The target is the archaeal cell division protein SepF.

Target sequence: MDLDLSDYEEVVENEPAEMYIRIAELNNLNDIPDLKKEIYNGNMLLVDISLIKQDKFNLDRAIKELKQVVEDTHGDIAGIGEDQIILAPMGVRINRSKIIGAKK

Starting antibody Fv, numbered sequentially along each chain: VH: QVQLVQSGAEVKKPGSSVKVSCKASGGSLSIRLFSWVRQAPGQGLEWMGSIFALLGTINYAQKFQGRVTITADESTSTAYMELSSLRSEDTAVYYCARAPPLSLRHWGQGTLVTVSS VL: DIQMTQSPSSVSASVGDRVTITCRASQGSSTPANWYQQKPGKAPKLLIYATSLLQSGVPSRFSGSGSGTDFTLTISSLQPEDFATYYCQQFDGKFTFGQGTKVEIK

Co-folded model of the target and the binder:
Amino acid sequence: MDLDLSDYEEVVENEPAEMYIRIAELNNLNDIPDLKKEIYNGNMLLVDISLIKQDKFNLDRAIKELKQVVEDTHGDIAGIGEDQIILAPMGVRINRSKIIGAKK
Amino acid sequence: QVQLVQSGAEVKKPGSSVKVSCKASGGSLSIRLFSWVRQAPGQGLEWMGSIFALLGTINYAQKFQGRVTITADESTSTAYMELSSLRSEDTAVYYCARAPPLSLRHWGQGTLVTVSS
Amino acid sequence: DIQMTQSPSSVSASVGDRVTITCRASQGSSTPANWYQQKPGKAPKLLIYATSLLQSGVPSRFSGSGSGTDFTLTISSLQPEDFATYYCQQFDGKFTFGQGTKVEIK
Repeated sequence: MDLDLSDYEEVVENEPAEMYIRIAELNNLNDIPDLKKEIYNGNMLLVDISLIKQDKFNLDRAIKELKQVVEDTHGDIAGIGEDQIILAPMGVRINRSKIIGAKK
Repeated sequence: QVQLVQSGAEVKKPGSSVKVSCKASGGSLSIRLFSWVRQAPGQGLEWMGSIFALLGTINYAQKFQGRVTITADESTSTAYMELSSLRSEDTAVYYCARAPPLSLRHWGQGTLVTVSS
Repeated sequence: DIQMTQSPSSVSASVGDRVTITCRASQGSSTPANWYQQKPGKAPKLLIYATSLLQSGVPSRFSGSGSGTDFTLTISSLQPEDFATYYCQQFDGKFTFGQGTKVEIK
């Protein structure tokens, strides 16, 4: 089921921004340099890890690499659900408390 | 494109203060680290301090602690650096610079401050 | 606090030469190094960020490498416009610059 936000997306893509949320799918360790580059440029990442999760050894190595770049840049990193992580640059914090849907 | 435009050159007497402005255009002041870096004639680059306006955090180089005040006015997209108790060795070009997290990508044109009797 | 020491302090070179400038941090970390070029009377210009990434608009003859405490900037074939002073820099809550390396005509 696709959400149709295409009208809004078309307008936004024609306007430059200071910070982007970049969407990525992490398939293997060769993807890591491109992800690091986004954080060093001051962008946020939303990364789908569902495919690499099956390879626990490489997943652990990838997460270690991403944690390091976040620590170096004084940013933040957190899991979202089962298959996604979000990375944030300096000055952006990921609040782990849900504003809606908190578990009792 | 982000552009940083600084206030003009100043001549000051020892013991006085100077306040240099840095206006940002084409980018937000608040969501990036803004830094002040000076360079005395014939010398290297010397970091003075930085402000992250969104978080309200300021970090000063130890050498300048107590003499430097860095502020930002988000409504005008302008950062300020004030250096008090000026001495002749404070004669330098003062730069503002804006970072993505670790690098200083955008620089102002520099403001010459001359401290002399 | 990190101190960064550049080597050499100056280089006398000819157009076409390969020039290598090194920068050593006083403490090891995973923090990357950045490199700047400065010409007289001008603000510094970012060349390399994150140790090895080329800033937009910077010619490919510039390259950076390193890890830990040791970083290098290499100019593979020096051009007339490359005569300038070069600075390395790291950030670890504070910005620390190397003392500079002046590249001048032999």

The structures and effects described here are a structural model's predictions, plausible but not verified by experiment.

Binding after heavy-chain R32L and light-chain L53F is predicted to be much weaker than for the starting antibody, our working design. R32, in CDR-H1, hydrogen-bonds to the backbone of target E18 and G42, which a leucine side chain cannot do. L53, in CDR-L2, rests against target K37. The variant cannot be placed reliably on the target, and either swap could be responsible.

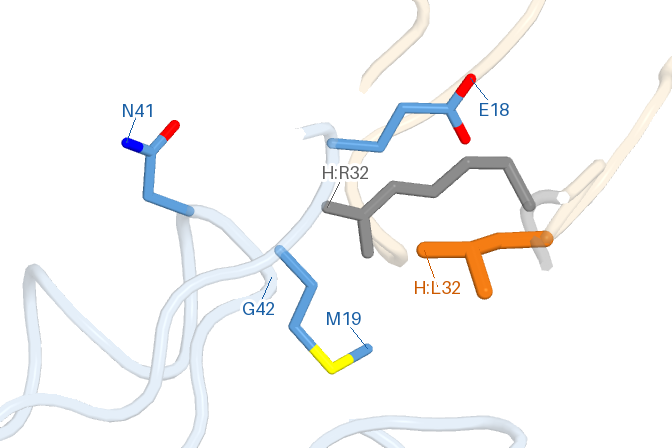
Heavy-chain R32L near target E18 and G42, with the old side chain gray, the new one orange and target residues blue. Dashes in these pictures mark polar contacts in a single prediction; the text follows the consensus of the predictions, so the two can differ.

Following heavy-chain F52A and light-chain T31D, modelled binding is sharply reduced. F52, in CDR-H2, covers target M90 and G91, and alanine removes its ring. In CDR-L1, T31 only grazes target D72, but aspartate would bring two negative charges together. Both explanations are plausible, with no dependable structure to decide between them.

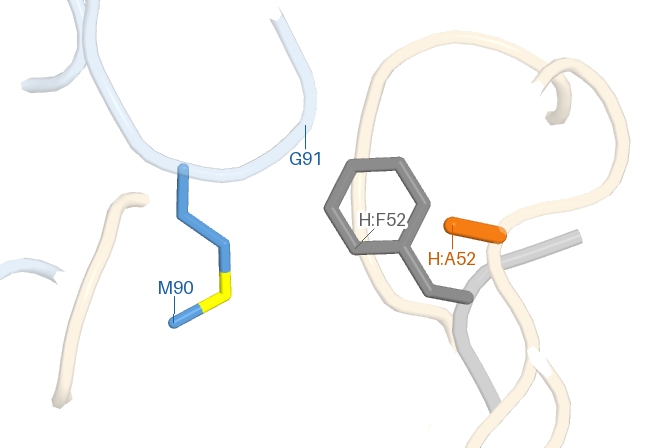
Heavy-chain F52A near target M90 and G91.

The next step, heavy-chain R32M with L55H, has an unfavorable predicted effect. Methionine keeps much of arginine's length but cannot donate its hydrogen bonds to the target backbone. Histidine makes the CDR-H2 contact with target G91 more polar. The binding arrangement is uncertain, though both replacements of R32 so far share the loss of its hydrogen-bonding tip.

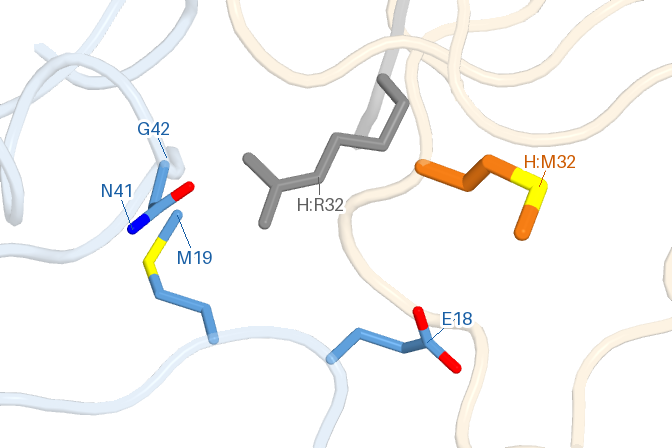
Heavy-chain R32M near target E18 and G42.

Binding after heavy-chain P101F and R105M, both in CDR-H3, is expected to be far weaker. The compact P101 sits against target G42 and T73, where a phenyl ring may be too bulky. Methionine cannot reproduce the hydrogen bond from R105 to target N41. These are inferences from the old contacts, since the model settles on no clear complex.

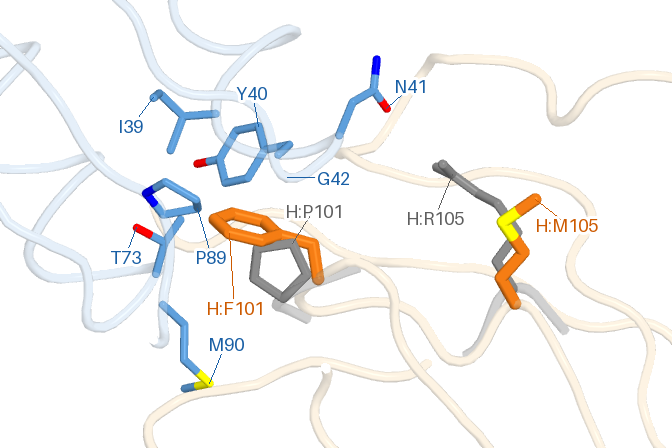
Heavy-chain P101F and R105M near target N41, G42 and T73.

With light-chain S30R and Y49Q, predicted binding is reduced. S30, in CDR-L1, hydrogen-bonds to target Q68 and D72, and arginine may be too long for that spot despite its suitable charge. Framework Y49 lies against target Y40 and N41 and hydrogen-bonds to the latter. Glutamine stays polar but lacks the aromatic face. The new contacts remain unresolved.

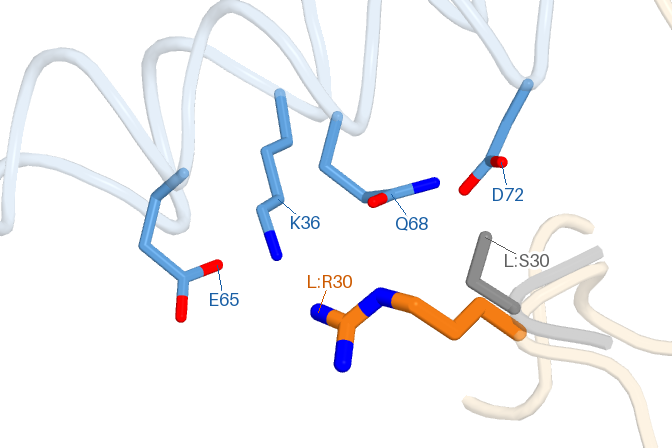
Light-chain S30R near target Q68 and D72.

Light-chain T31R together with D92K is computed to be unfavorable for binding. T31 is at the edge of target D72, while D92, in CDR-L3, has no persistent partner. Adding positive charge near an aspartate looks attractive, yet no reliable complex emerges, and the old contacts do not explain why.

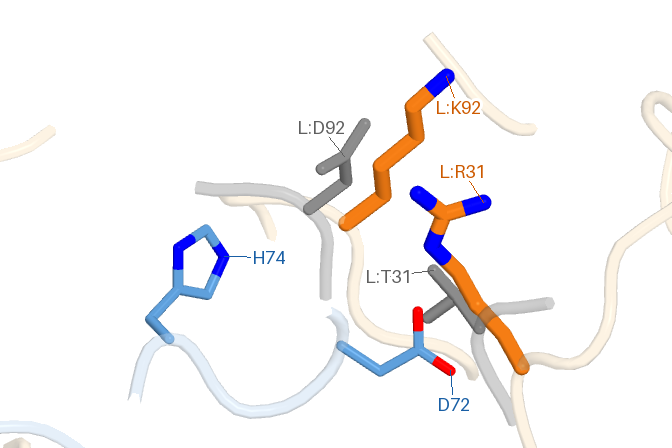
Light-chain T31R and D92K near target D72 and H74.

Binding after heavy-chain A53L and light-chain F91Y is predicted to be about the same. Position 53, in CDR-H2, makes no lasting target contact with either side chain. In CDR-L3, tyrosine keeps the phenylalanine's packing on target M90 and also reaches H74. An added contact need not bring a net gain, and the working design stays unchanged.

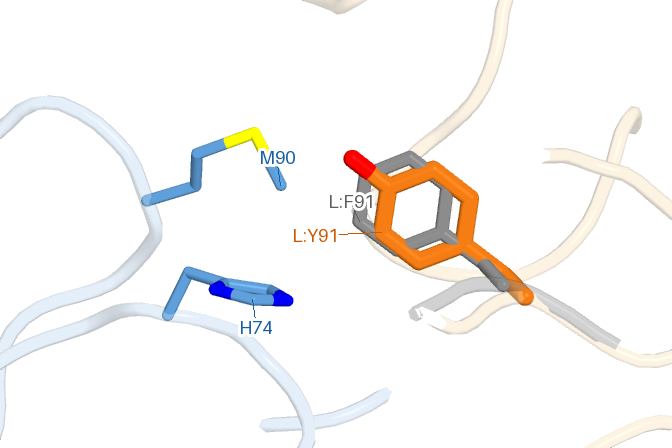
Light-chain F91Y near target H74 and M90.

Following heavy-chain L33F and light-chain S30T, modelled binding is reduced. L33, in CDR-H1, only brushes target M90, and a larger ring may crowd it. Threonine retains the hydroxyl of S30, but its extra methyl could disturb the hydrogen bonds to target Q68 and D72. Without a trustworthy structure, both ideas are tentative.

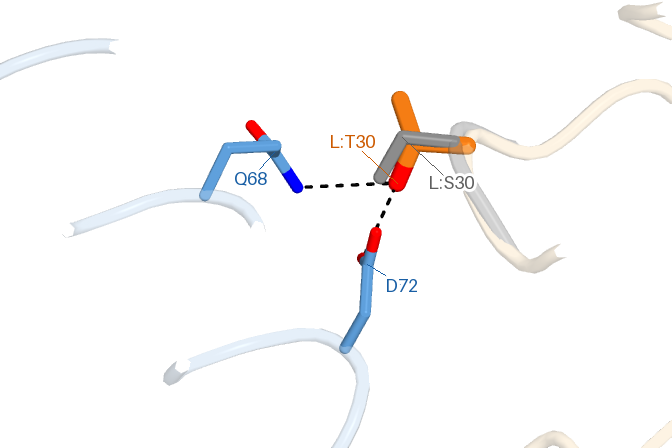
Light-chain S30T near target Q68 and D72.

The step combining heavy-chain P100V and light-chain F91Y has a favorable predicted effect, and both swaps enter the working design. Y91 again touches target H74 and M90. In CDR-H3, P100 packed on target N41, whereas valine only skims Y40, N41 and G42. Its neighbors adjust: heavy-chain P101 trades target G42 for Y40, and heavy-chain L102 leaves Y40. Since F91Y brought no gain in its earlier pairing, releasing the proline's constraint on the loop may be what helps, though valine is not tested alone.

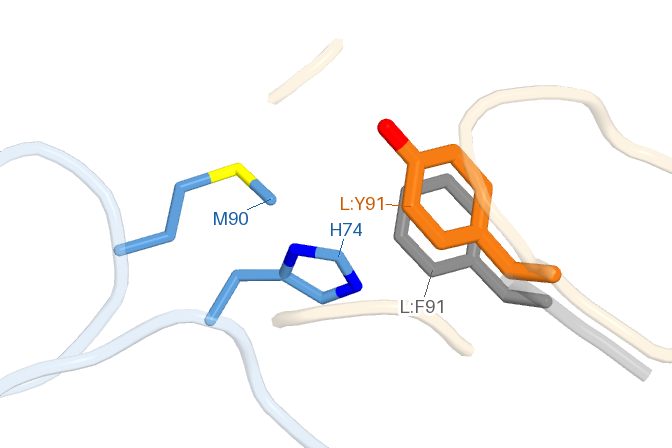
Light-chain F91Y near target H74 and M90.

Binding after light-chain P32L and L53F is predicted to be stronger, so both are carried forward. L32, in CDR-L1, keeps the proline's contacts with target Y40 and D72. F53 holds on to target K37 and adds Y40, plausibly because a broad ring suits this helix surface. Light-chain S30 gives up its bonds to target Q68 and D72, while T31 gains one to D72. The swaps share the credit, but the presence of F53 makes R32L the likelier culprit in the first step.

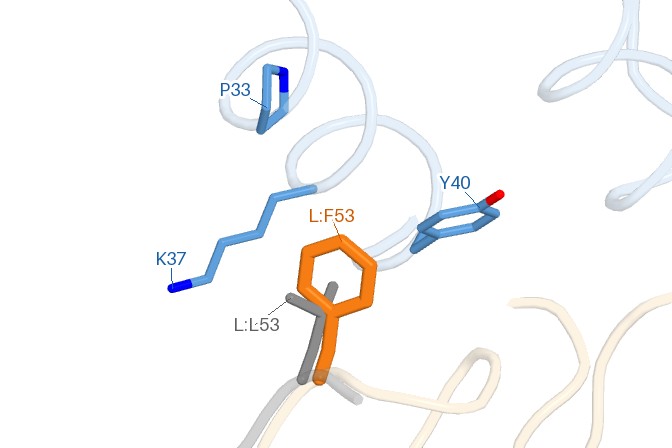
Light-chain L53F near target K37 and Y40.

Following heavy-chain I31V and R32K, expected binding is reduced. In CDR-H1, the shorter valine nearly loses touch with target E18. Lysine keeps the positive charge but only grazes target E18 and G42, losing arginine's hydrogen bond to the G42 backbone. Reach and hydrogen-bond geometry seem to matter here, beyond charge alone.

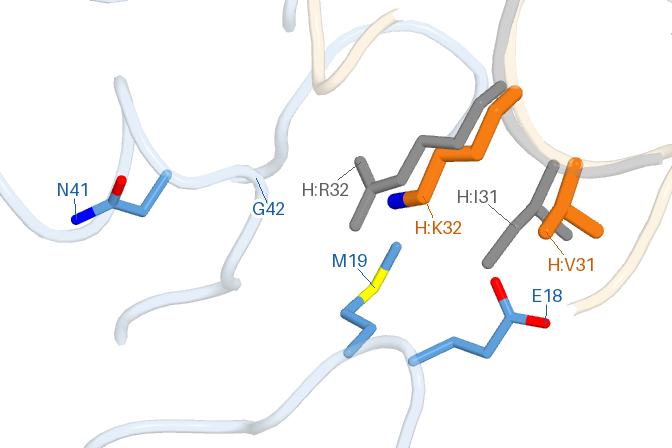
Heavy-chain R32K and I31V near target E18 and G42.

Heavy-chain I31N with P101L is computed to be strongly unfavorable. Asparagine replaces a nonpolar side chain that packs on target E18. Leucine, like phenylalanine earlier, puts a larger, purely nonpolar group at position 101, where proline now touches target Y40 and T73. The model cannot dock the variant convincingly, so the cause stays open.

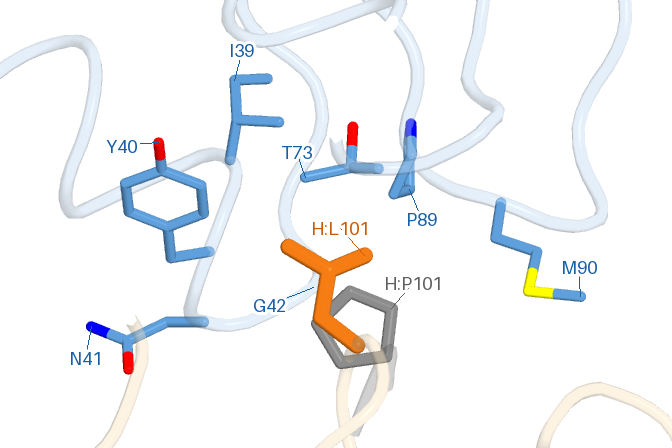
Heavy-chain P101L near target Y40 and T73.

Binding after heavy-chain L33K and R98P is predicted to be much weaker. L33 packs on target M90 in the working design, and lysine hardly reaches it. Proline at the base of CDR-H3 removes the salt bridge from R98 to target E18 and may also distort the loop. The lost charge pair is a likely cause, although it is not isolated.

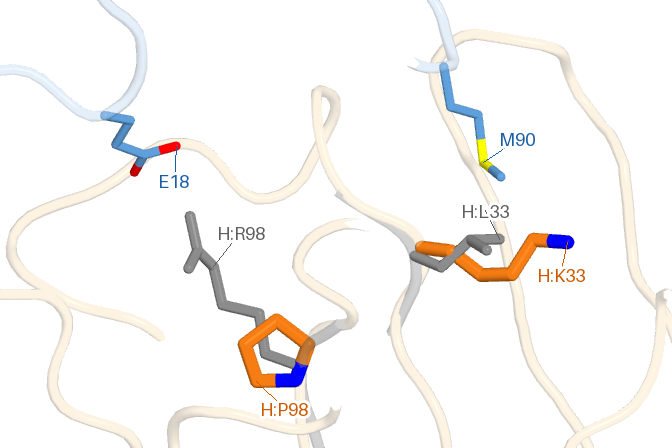
Heavy-chain L33K and R98P near target E18 and M90.

With heavy-chain A53V and P101Q, modelled binding is essentially unaltered, and neither swap is kept. Position 53 still has no steady partner. Glutamine retains target Y40 and T73, adds G42 and P89, and hydrogen-bonds to the backbone of I39 and M90. Heavy-chain V100 also settles against target N41. However, heavy-chain L102 loses target T73 and light-chain Y91 loses target M90, which may cancel these gains.

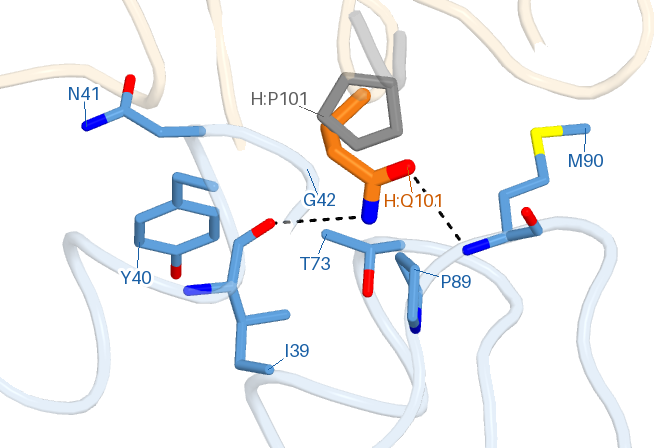
Heavy-chain P101Q near target I39, T73 and M90.

The step with heavy-chain L54R and L55W is roughly neutral for predicted binding. At the CDR-H2 tip, arginine gives up the leucine's faint contact with target G91, while tryptophan keeps G91 and extends to R93. Heavy-chain I31 meanwhile loses its packing on target E18. This edge seems to accept bulk without rewarding it, and the working design stands.

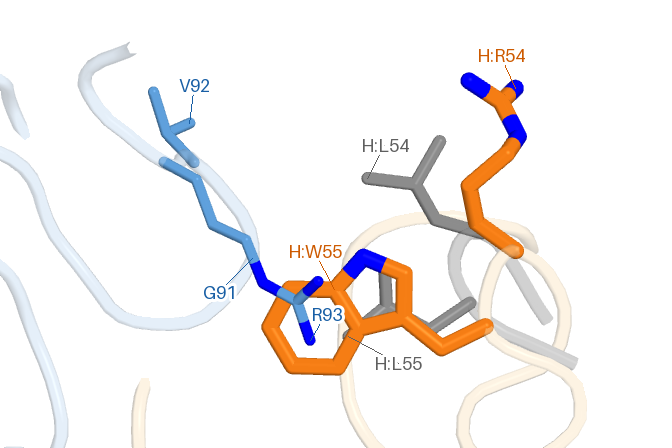
Heavy-chain L55W and L54R near target G91 and R93.

Binding after heavy-chain L33P and P101Q is predicted to be stronger, and both join the working design. P33 gives up the contact with target M90. Q101 again bonds to the backbone of target I39 and M90, and now also to T73, so its amide suits the polar groups lining this site. Heavy-chain V100 gains packing on target N41 and L102 on H74, while R105 loses its packing on N41. Because P101Q was neutral alongside A53V, the gain may depend on the pairing, perhaps with the smaller P33 leaving room around target M90.

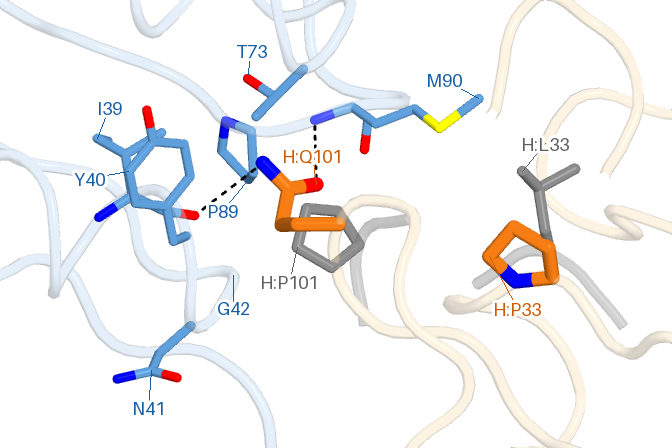
Heavy-chain P101Q and L33P near target I39, T73 and M90.

Following light-chain T31N and Q55Y, expected binding is largely unaltered, so neither is adopted. Asparagine preserves the hydrogen bond to target D72 and adds some packing, suggesting that either small neutral donor serves. Position 55, in CDR-L2, stays clear of the target, and heavy-chain Q101 loses its packing on target T73.

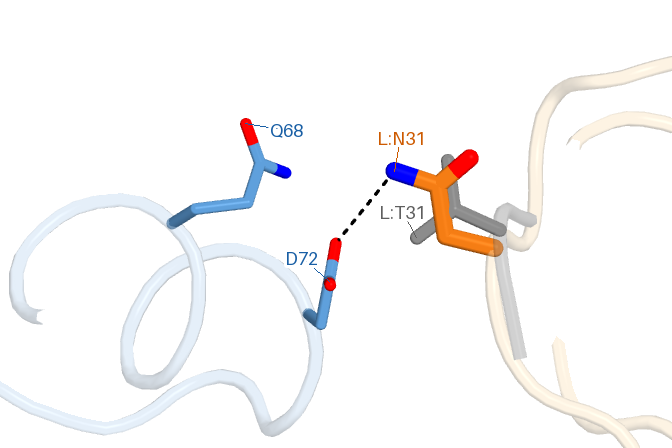
Light-chain T31N near target Q68 and D72.

Heavy-chain F52E with L54F has a strongly unfavorable predicted effect. Both positions lose hold of the target: F52 covered M90 and G91, and L54 by now packed on G91. Heavy-chain Q101 gains packing on target M90 but loses its I39 bond and T73 packing, and heavy-chain L102 leaves target H74. As with F52A, removing the ring from this nonpolar patch is a likely cause, though neither swap at 52 is tested alone.

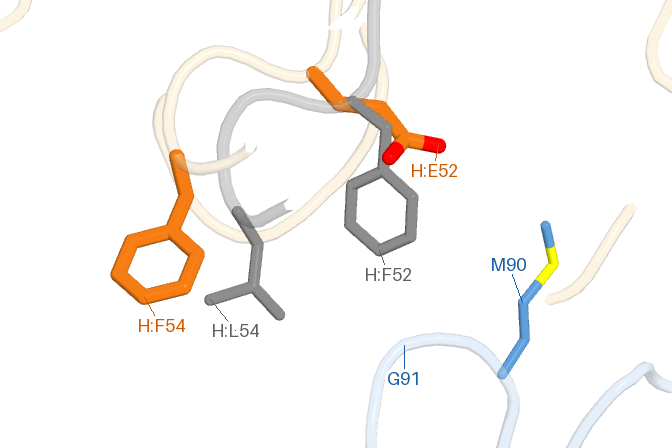
Heavy-chain F52E and L54F near target M90 and G91.

The best design overall carries heavy-chain L33P, P100V and P101Q with light-chain P32L, L53F and F91Y. It is predicted to bind far better than the start, through a confidently modelled interface.

Final sequence: VH: QVQLVQSGAEVKKPGSSVKVSCKASGGSLSIRPFSWVRQAPGQGLEWMGSIFALLGTINYAQKFQGRVTITADESTSTAYMELSSLRSEDTAVYYCARAVQLSLRHWGQGTLVTVSS VL: DIQMTQSPSSVSASVGDRVTITCRASQGSSTLANWYQQKPGKAPKLLIYATSFLQSGVPSRFSGSGSGTDFTLTISSLQPEDFATYYCQQYDGKFTFGQGTKVEIK

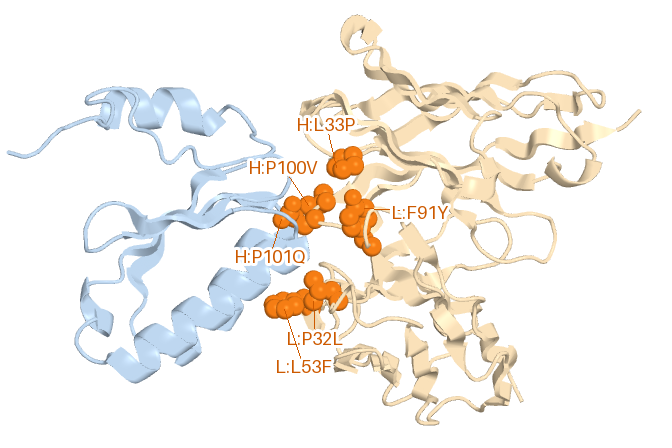
The whole final complex, with the target pale blue, the binder pale orange and side chains that differ from the start as orange spheres.

The predictions favor a binder that combines well-placed hydrogen bonds with aromatic cover. On the heavy chain, they favor arginines at 32 for the backbone of target E18 and G42, at 98 for the E18 charge, and at 105 for target Y40 and N41. Isoleucine at 31 packs on E18. Glutamine at 101, paired with proline at 33 and flanked by V100 and L102, links target I39, T73 and M90. Target M90 and G91 suit an aromatic ring at heavy-chain 52, with leucines nearby.

On the light chain, the model prefers L32, Y49 and F53 around target Y40, Y91 against target H74 and M90, and a small neutral donor at 31 for target D72.

With the caution that all swaps come in pairs, the predictions argue against replacing those heavy-chain arginines, removing the rings at heavy-chain 52 or light-chain 49, putting large nonpolar groups at heavy-chain 101, or placing either charge at light-chain 31.